How can an antibody hold a surface where greasy side chains, charges and backbone groups lie side by side? This site on NADH dehydrogenase from Spirochaetales mixes all of them across helices, strands and loops. Covering nonpolar surface is generally favorable, but a polar group that loses its water needs a new partner.

The target, possibly a single domain of the enzyme: MTTITVCMGSSCYSKGNSQNAEIIQRFIKNNNLTDTVVVKGSLCSEQCKLGPNIKINDKFFSNVLPETIEGLLERELGINK

The starting antibody Fv: VH: QVQLVQSGAEVKKPGASVKVSCKGSGYTFTSGYIHWVRQAPGQRLEWIGEIEPKDGKTKYNQKFKGRVTLTVDISASTAYMELSSLRSEDTAVYYCARSLNEGHIMFYIWGQGTLVTVSS VL: DVVMTQSPLSLPVTPGEPASISCRSSQSLVGNDGSNRLNWYLQKPGQSPQLLIYGAFILMSGVPDRFSGSGSGTDFTLKISRVEAEDVGVYYCMQFFQTPYTFGQGTKVEIK

Co-folded model of the target and the binder:
Amino acid sequence: MTTITVCMGSSCYSKGNSQNAEIIQRFIKNNNLTDTVVVKGSLCSEQCKLGPNIKINDKFFSNVLPETIEGLLERELGINK
Amino acid sequence: QVQLVQSGAEVKKPGASVKVSCKGSGYTFTSGYIHWVRQAPGQRLEWIGEIEPKDGKTKYNQKFKGRVTLTVDISASTAYMELSSLRSEDTAVYYCARSLNEGHIMFYIWGQGTLVTVSS
Amino acid sequence: DVVMTQSPLSLPVTPGEPASISCRSSQSLVGNDGSNRLNWYLQKPGQSPQLLIYGAFILMSGVPDRFSGSGSGTDFTLKISRVEAEDVGVYYCMQFFQTPYTFGQGTKVEIK
Repeated sequence: MTTITVCMGSSCYSKGNSQNAEIIQRFIKNNNLTDTVVVKGSLCSEQCKLGPNIKINDKFFSNVLPETIEGLLERELGINK
Repeated sequence: QVQLVQSGAEVKKPGASVKVSCKGSGYTFTSGYIHWVRQAPGQRLEWIGEIEPKDGKTKYNQKFKGRVTLTVDISASTAYMELSSLRSEDTAVYYCARSLNEGHIMFYIWGQGTLVTVSS
Repeated sequence: DVVMTQSPLSLPVTPGEPASISCRSSQSLVGNDGSNRLNWYLQKPGQSPQLLIYGAFILMSGVPDRFSGSGSGTDFTLKISRVEAEDVGVYYCMQFFQTPYTFGQGTKVEIK
């Protein structure tokens, strides 16, 4: 089970993570990962200045943009195309 | 330990007013939004309005037609909801709830509720 | 106002069995960023509501993984893969696409 946590703090969510969350969900469906990946929300506020923050299990990623998040997911989840 | 603690139950007569308090702790009170939501016995939840403590800006459910006033006291970290011209239909549990973001409404913490009974 | 309609309104379940709750809105809840402006709350007996799912599918911290949400636009579903005794209460969907924010009628989940 892999957990992807989206920061729901005020700057992160309104400046990109709402869009990132939708992209993550589509990626999970399109790669048949619904039984192995869960999307969670957390109120991590201390690093919101670093841009939209995403956590994949214990790995923290800052300044994650909608244009780049699919590449991140492919690398971290071991998906090659 | 983010908390919203509300004032105690109230019994009012029709035509009176009630003022319910909601004290926030464990976070910066001027950040985010305080919402008010009520629930009449056996009924669905009903949104009353919101206030941004930072600047006192409010939005109201038009159903209450100016009978409700939301205010804050920043120095006391407390939000207030005043409902005037009470009717028996206003008998409900009144909750405060906090959200963080404009436009992305997430009631992630709620007060314990305040029962307001309006009876003659 | 946006009307939220839940089905069923009463859902007796046997512990260990799945449960599914439907929520339909009178208009699309999709915002400009593509997100669905729909939350799920649980109100356990004698308690304040608690947020379970934000934005149709995001599982809030501390909510068990047996809960999930799906759907888009006007049709949304909450699922519990295996109901436990602590899951009893009234489940509400809520839209936050526009004010006033509105809730569904509630779905009462109880052990039969």

All structures and binding outcomes here are computed, not measured. Numbering runs sequentially along each chain rather than by an antibody scheme. Binder residues are marked VH or VL, and unmarked residues belong to the target. Each mutant is made from and compared with the working design, the best so far.

## Mutant 1

Problem: In CDR-H3, VH Asn101 rests on Ser10 and hydrogen-bonds to its backbone, while VH Glu102 has no lasting contact. Quick sanity check on VH N101T + E102K: gain, loss, or wash?

Solution: A predicted gain, and both changes are kept. VH Thr101 stays against Ser10 without the hydrogen bond, VH Lys102 finds no steady partner, and VL Ser61 now meets Ser42. These contacts do not clearly explain the improvement.

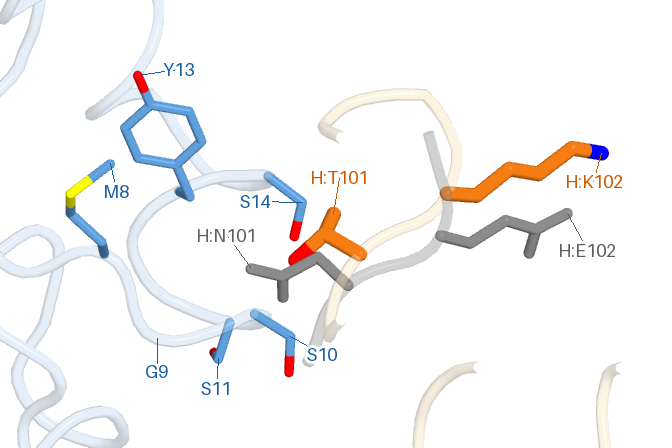
VH N101T + E102K near Ser10 and Tyr13, with old side chains gray, new ones orange and target residues blue. The close-ups each come from a single predicted structure, whose polar contacts are dashed; only those that persist from model to model count as bonds in the text.

## Mutant 2

Problem: VL Arg37 in CDR-L1 has no stable contact. In CDR-L2, VL Ile58 lies against Met8 and Lys40, and VL Met60 grazes Met8 and Gly41. True or false: VL R37K + I58L + M60E would boost predicted affinity.

Solution: False; predicted affinity falls sharply. VL Leu58 contacts Val6, Met8, Ala21 and Val39, VL Glu60 brushes Gly41, and VL Lys37 stays unengaged. Wider nonpolar contact is no guarantee, and the cause is unclear.

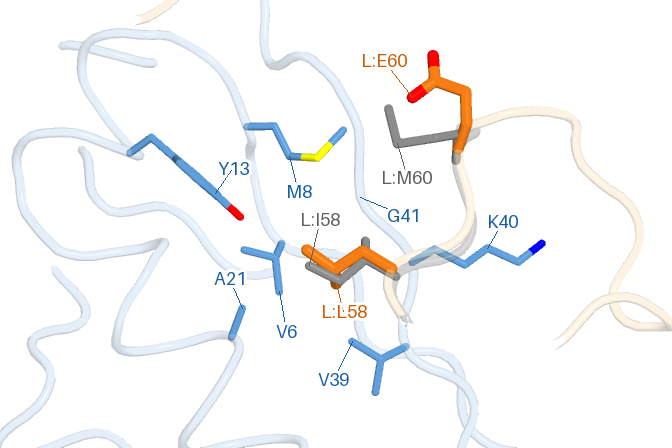
VL I58L + M60E with Val6, Met8, Ala21 and Val39.

## Mutant 3

Problem: VH His104 in CDR-H3 leans on Tyr13. VL Ile58 still meets Met8 and Lys40, and VL Met60 skims Met8 and Gly41. Which direction does binding move with VH H104L + VL I58L + VL M60E?

Solution: Upward in the prediction, and all three changes carry forward. VH Leu104 covers Met8 and Tyr13, VL Leu58 meets Met8 and Gly41, and VL Glu60 has no steady contact. VH Thr101 gains Tyr13 and a hydrogen bond to the Met8 backbone. VL Tyr54 trades Tyr13 for Gly41, VH Met106 leaves Met8, and VL Ser61 loses its backbone bond to Gly41.

Leucine at VH 104 plausibly suits the nonpolar Met8 and Tyr13 surface better than histidine. However, this mutant also differs from mutant 2 in retaining VL Arg37, so the cause is not isolated.

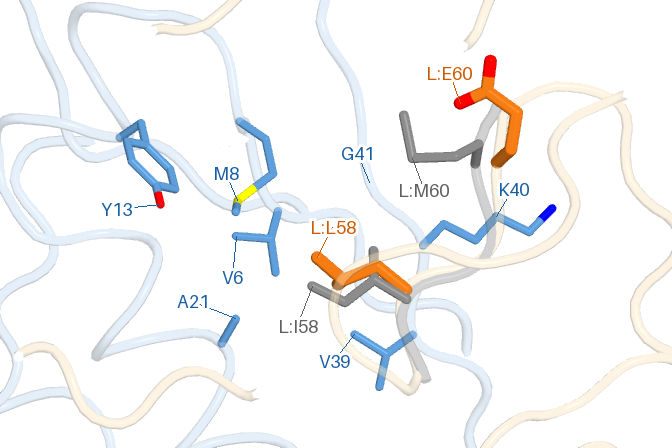
VL I58L + M60E with Met8, Lys40 and Gly41.

## Mutant 4

Problem: VH Tyr108 in CDR-H3 sits against Leu43, and VL Arg37 lacks a steady partner. Is VH Y108D + VL R37K a gain, a loss, or a wash?

Solution: A predicted wash, so the working design stands. VH Asp108 only grazes Leu43, while VL Lys37 hydrogen-bonds to Tyr13 and the VH Lys102 backbone to Ser10. New polar contacts may offset the lost packing.

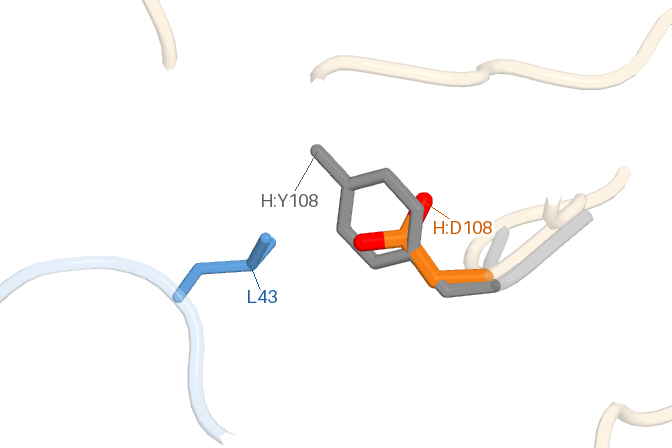
VH Y108D beside Leu43.

## Mutant 5

Problem: VH Glu52 (CDR-H2), VH Ile105 (CDR-H3) and VL Phe97 (CDR-L3) make no lasting target contact. True or false: VH E52D + VH I105P + VL F97H would raise predicted affinity.

Solution: False; computed affinity drops steeply. The new residues also stay off the target, yet VH Thr101 loses its hold on Met8 and Tyr13, and VH Leu104 leaves Met8. New hydrogen bonds from VL Asp33 to Tyr13 and VL Tyr54 to Gly41 do not compensate. An indirect effect on loop shape is possible.

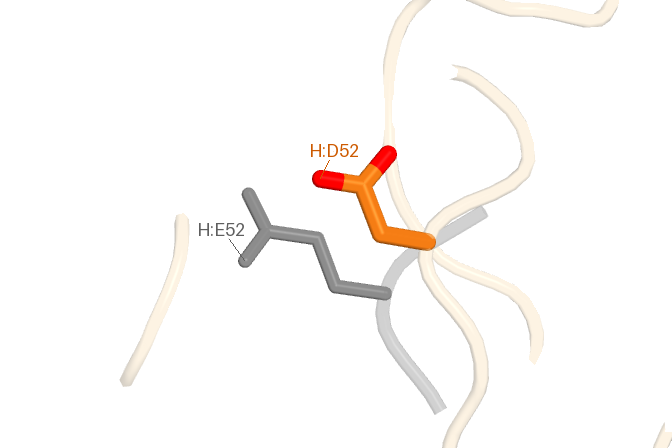
VH E52D, with no target residue near enough to draw.

## Mutant 6

Problem: The backbone of VL Asn36 in CDR-L1 hydrogen-bonds to Glu22. VL Phe57 in CDR-L2 lies across Ala21, Glu22 and Gln25 on a helix and Val39 on a strand. Which way does binding move with VL N36K + F57H?

Solution: Far downward, as modelled. The binder cannot be placed reliably, so its new contacts are unknown. Histidine may be too polar to replace the phenyl ring.

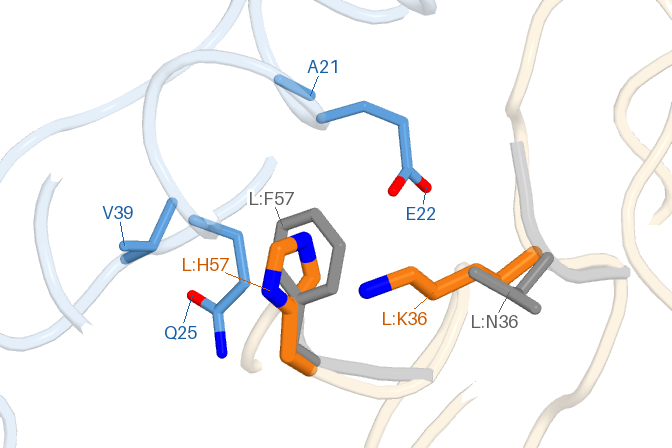
VL N36K + F57H, overlaid on the earlier design's pose, near Ala21, Glu22, Gln25 and Val39.

## Mutant 7

Problem: VH Leu104 covers Met8 and Tyr13, VL Ser35 brushes Ser18 and Glu22, and VL Phe57 bridges helix and strand. Quick check on VH L104H + VL S35N + VL F57M: gain, loss, or wash?

Solution: A large predicted loss, with no trustworthy pose. Methionine is nonpolar but lacks a flat, rigid face, and restoring VH His104 may cost the Met8 contact.

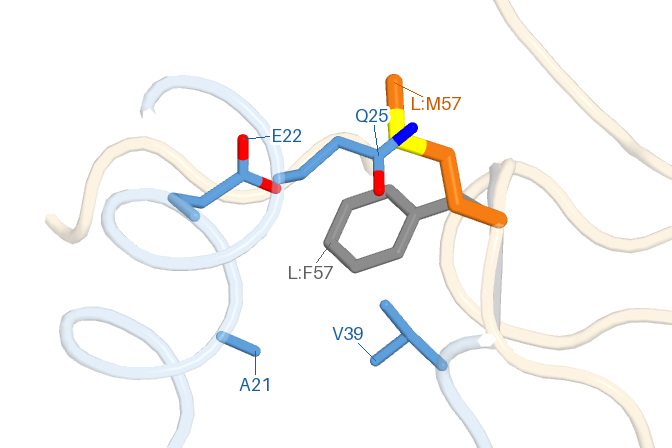
VL F57M, overlaid on the earlier design's pose, near Ala21, Glu22, Gln25 and Val39.

## Mutant 8

Problem: VH Thr28 in CDR-H1 has no steady contact. VH Thr101 bonds to the Met8 backbone and touches Gly9, Ser10 and Tyr13, while VH Leu104 meets Met8 and Tyr13. True or false: VH T28N + T101V + L104I would improve predicted affinity.

Solution: False; predicted affinity is much lower, and the pose is uncertain. Valine has threonine's shape without its hydroxyl, and isoleucine branches nearer the backbone than leucine. Either could upset a close fit.

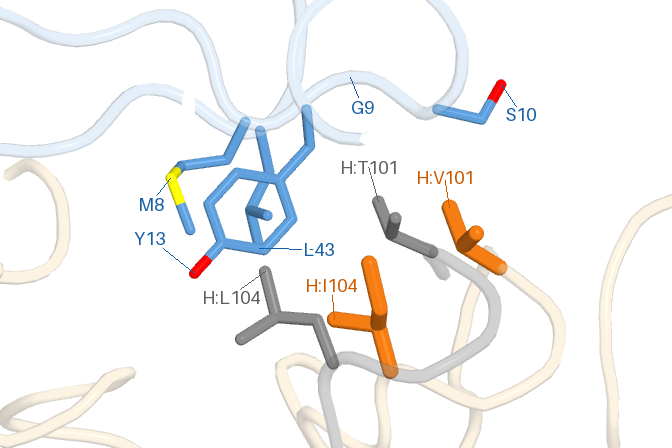
VH T101V + L104I with Met8, Gly9, Ser10 and Tyr13.

## Mutant 9

Problem: VL Asp33 in CDR-L1 hydrogen-bonds to Ser18, and VL Gly55 in CDR-L2 just reaches Glu22. Where does binding go with VL D33G + G55Q?

Solution: Steeply downward in the prediction. VL Gly33 only skims Gln19 and Glu22, although VL Gln55 and VL Ser35 now bond to Ser18. Since Ser18 still has partners, the cost may lie in a looser CDR-L1 or crowding at VL 55.

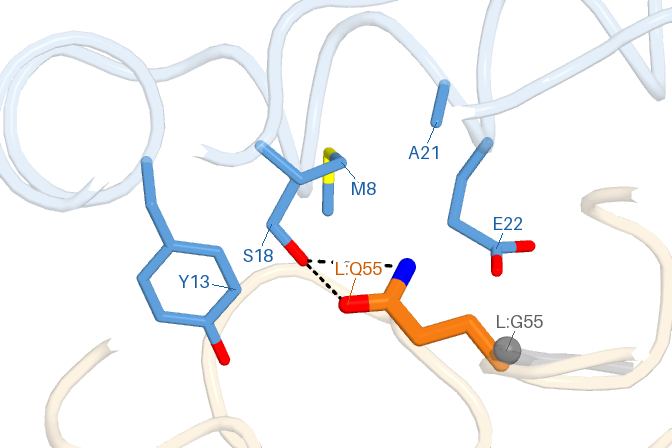
VL G55Q near Ser18, Ala21 and Glu22.

## Mutant 10

Problem: VH Tyr108 contacts Leu43, and VL Phe57 spans Ala21, Glu22, Gln25 and Val39. Gain, loss, or wash for VH Y108R + VL F57W?

Solution: A heavy computed loss, without a dependable pose. Tryptophan may be too bulky for this spot, and arginine brings a long, charged side chain toward Leu43. Their effects cannot be separated.

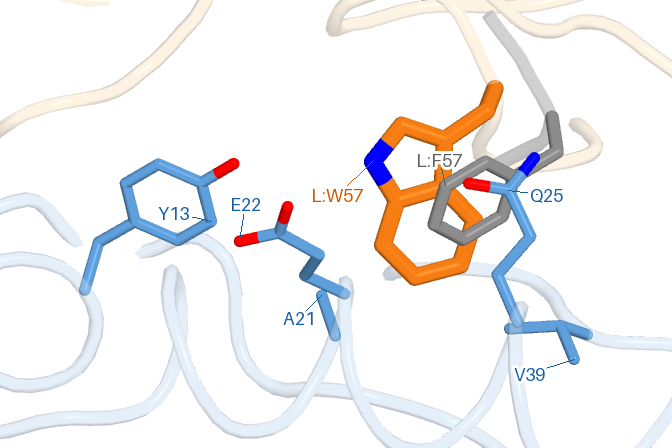
VL F57W with Tyr13, Ala21, Glu22, Gln25 and Val39.

## Mutant 11

Problem: VL Asp33 bonds to Ser18, the VL Asn36 backbone bonds to Glu22, and VL Leu58 touches Met8 and Gly41. True or false: VL D33T + N36Y + L58I would strengthen predicted binding.

Solution: False; modelled binding is far weaker, and no clear placement emerges. Altering these polar CDR-L1 residues together may disturb the loop's hold on the helix.

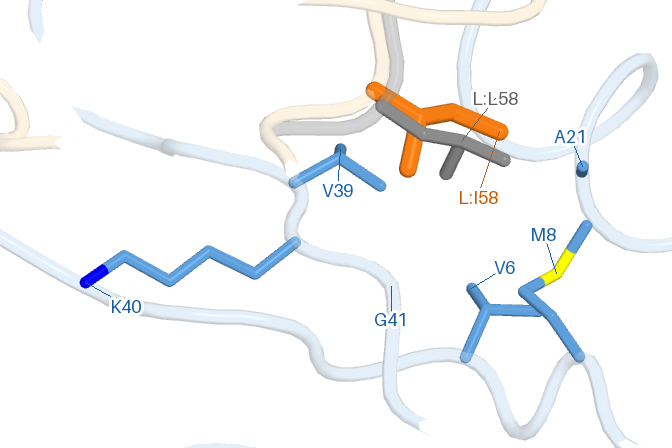
VL L58I with Val6, Met8, Lys40 and Gly41.

## Mutant 12

Problem: VH Lys102 lightly touches Ser10 and Tyr13, VH Gly103 grazes Tyr13, and VL Phe57 covers the helix and Val39. Which direction does binding take with VH K102S + VH G103N + VL F57I?

Solution: Sharply downward, as computed, with the pose unresolved. Branched isoleucine may fit poorly where a ring lay, and CDR-H3 may need glycine's backbone freedom.

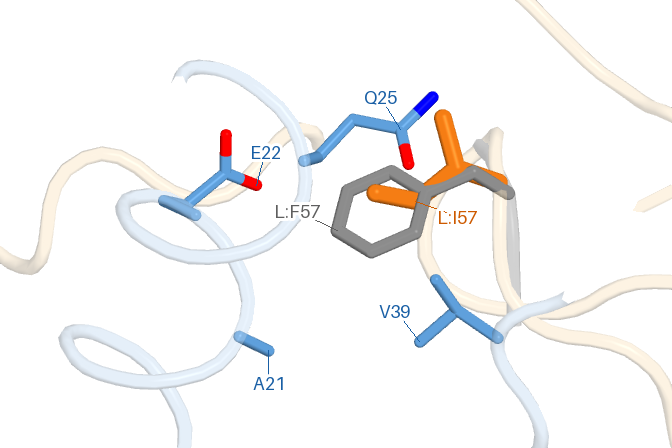
VL F57I, overlaid on the earlier design's pose, near Ala21, Glu22, Gln25 and Val39.

## Mutant 13

Problem: In CDR-H3, VH Ile105 has no steady contact, while VH Met106 and VH Tyr108 press on Leu43. Quick sanity check on VH I105P + M106A + Y108D: gain, loss, or wash?

Solution: A predicted gain, and all three changes join the working design. VH Pro105 stays off the target, VH Ala106 grazes Leu43, and VH Asp108 rests against it. VL Tyr54 gains Leu43 and a hydrogen bond to the Gly41 backbone, and the VH Lys102 backbone bonds to Ser10.

Smaller side chains may let VL Tyr54 settle in, though it makes the same gains in mutant 5. The proline and aspartate each appear earlier without improvement, so context seems to matter.

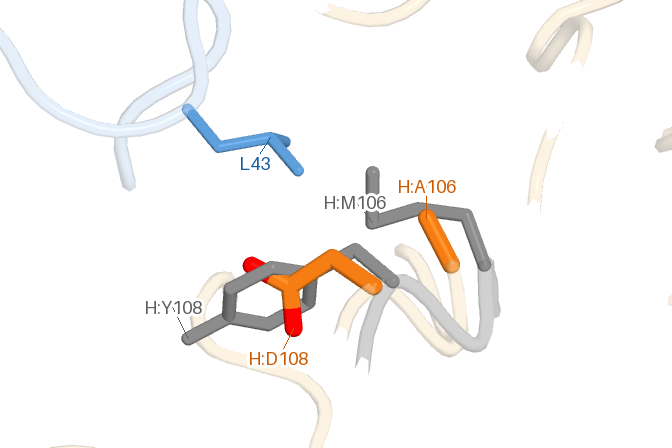
VH M106A + Y108D beside Leu43.

## Mutant 14

Problem: VL Gly34 brushes Glu22, and VL Phe57 lies on the helix and Val39. The framework residue VL Tyr54 contacts Met8, Gly41 and Leu43 and bonds to the backbone of Gly41 and Ser42. True or false: VL G34A + Y54D + F57S would boost predicted affinity.

Solution: False; expected affinity plunges, and the pose is unreliable. Replacing aromatic rings with small polar groups probably leaves nonpolar target surface uncovered.

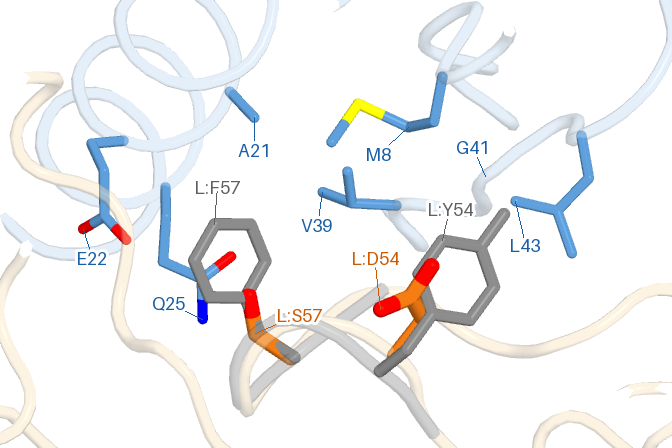
VL Y54D + F57S, overlaid on the earlier design's pose, near Met8, Ala21, Val39 and Leu43.

## Mutant 15

Problem: VH Thr101 holds Met8 through Ser10 and Tyr13, VL Tyr54 holds Met8 and Gly41 through Leu43, and VL Leu58 meets Val6, Met8, Lys40 and Gly41. Which way does binding move with VH T101A + VL Y54L + VL L58R?

Solution: Far downward in the prediction, with no convincing placement. Likely costs are the lost hydroxyl groups and a positive charge in a greasy patch beside Lys40.

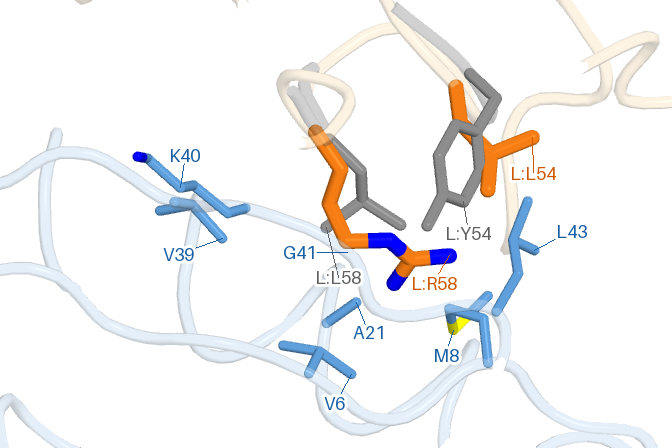
VL Y54L + L58R, overlaid on the earlier design's pose, near Val6, Met8, Lys40 and Leu43.

## Mutant 16

Problem: VH Leu100 in CDR-H3 skims Ser10 and Leu43, and VL Phe57 covers Ala21, Glu22, Gln25 and Val39. Is VH L100F + VL F57N a gain, a loss, or a wash?

Solution: A large predicted loss. VH Phe100 makes only glancing contacts. VL Asn57 hydrogen-bonds to Glu22 and Gln25 but gives up Ala21 and Val39. VL Asn36 loses its Glu22 bond, and VL Leu58 trades Val6 and Gly41 for Ala21. The new hydrogen bonds apparently cannot replace the nonpolar packing.

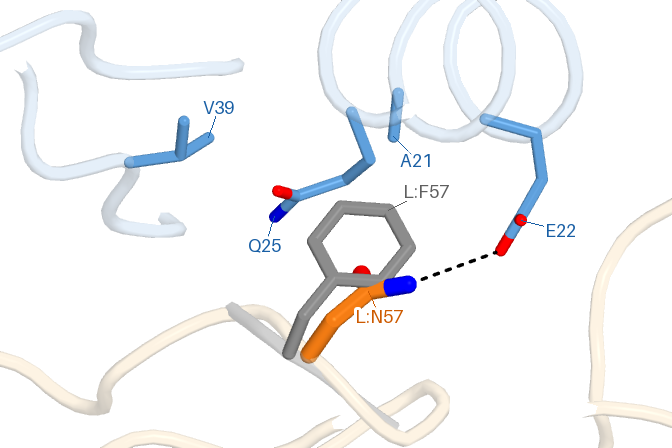
VL F57N with Ala21, Glu22, Gln25 and Val39.

## What this target wants

The best design combines mutants 1, 3 and 13 and is predicted to bind far better than the start, with a confidently modelled interface.

Its sequence: VH: QVQLVQSGAEVKKPGASVKVSCKGSGYTFTSGYIHWVRQAPGQRLEWIGEIEPKDGKTKYNQKFKGRVTLTVDISASTAYMELSSLRSEDTAVYYCARSLTKGLPAFDIWGQGTLVTVSS VL: DVVMTQSPLSLPVTPGEPASISCRSSQSLVGNDGSNRLNWYLQKPGQSPQLLIYGAFLLESGVPDRFSGSGSGTDFTLKISRVEAEDVGVYYCMQFFQTPYTFGQGTKVEIK

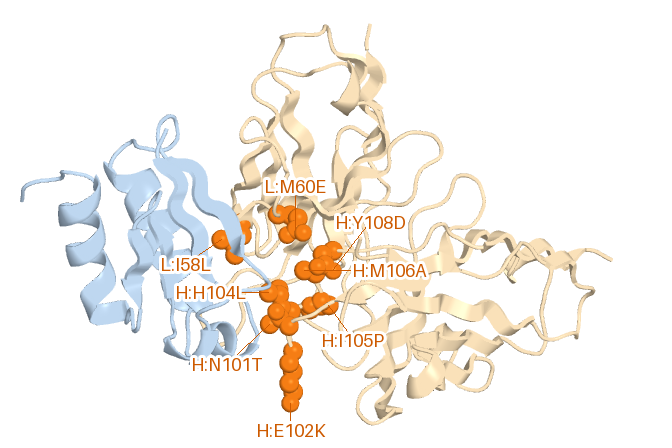
The final complex, with the target pale blue, the binder pale orange and side chains that differ from the start as orange spheres.

The predictions favor nonpolar cover around Met8, supported by hydrogen bonds to the target's backbone. That means leucines at VH 104 and VL 58, a small hydroxyl-bearing threonine at VH 101, and a tyrosine at VL 54 that both packs and bonds. On the helix and Val39, they favor phenylalanine at VL 57. Every mutant replacing it fares far worse, although each also carries other changes.

Around this core, the favored design keeps VL Asp33 bonded to Ser18. It also keeps backbone bonds from VL Asn36 to Glu22, VL Leu59 to Val39 and Gly41, VH Lys102 to Ser10, and VH Gly103 to Tyr13. Bulk at VH 106 and 108 appears dispensable.

The predictions argue against charges at VL 54 or 58, removing the VH 101 hydroxyl, and trading ring packing for extra hydrogen bonds. They also warn against assuming that conservative swaps, or changes to residues without target contact, are harmless.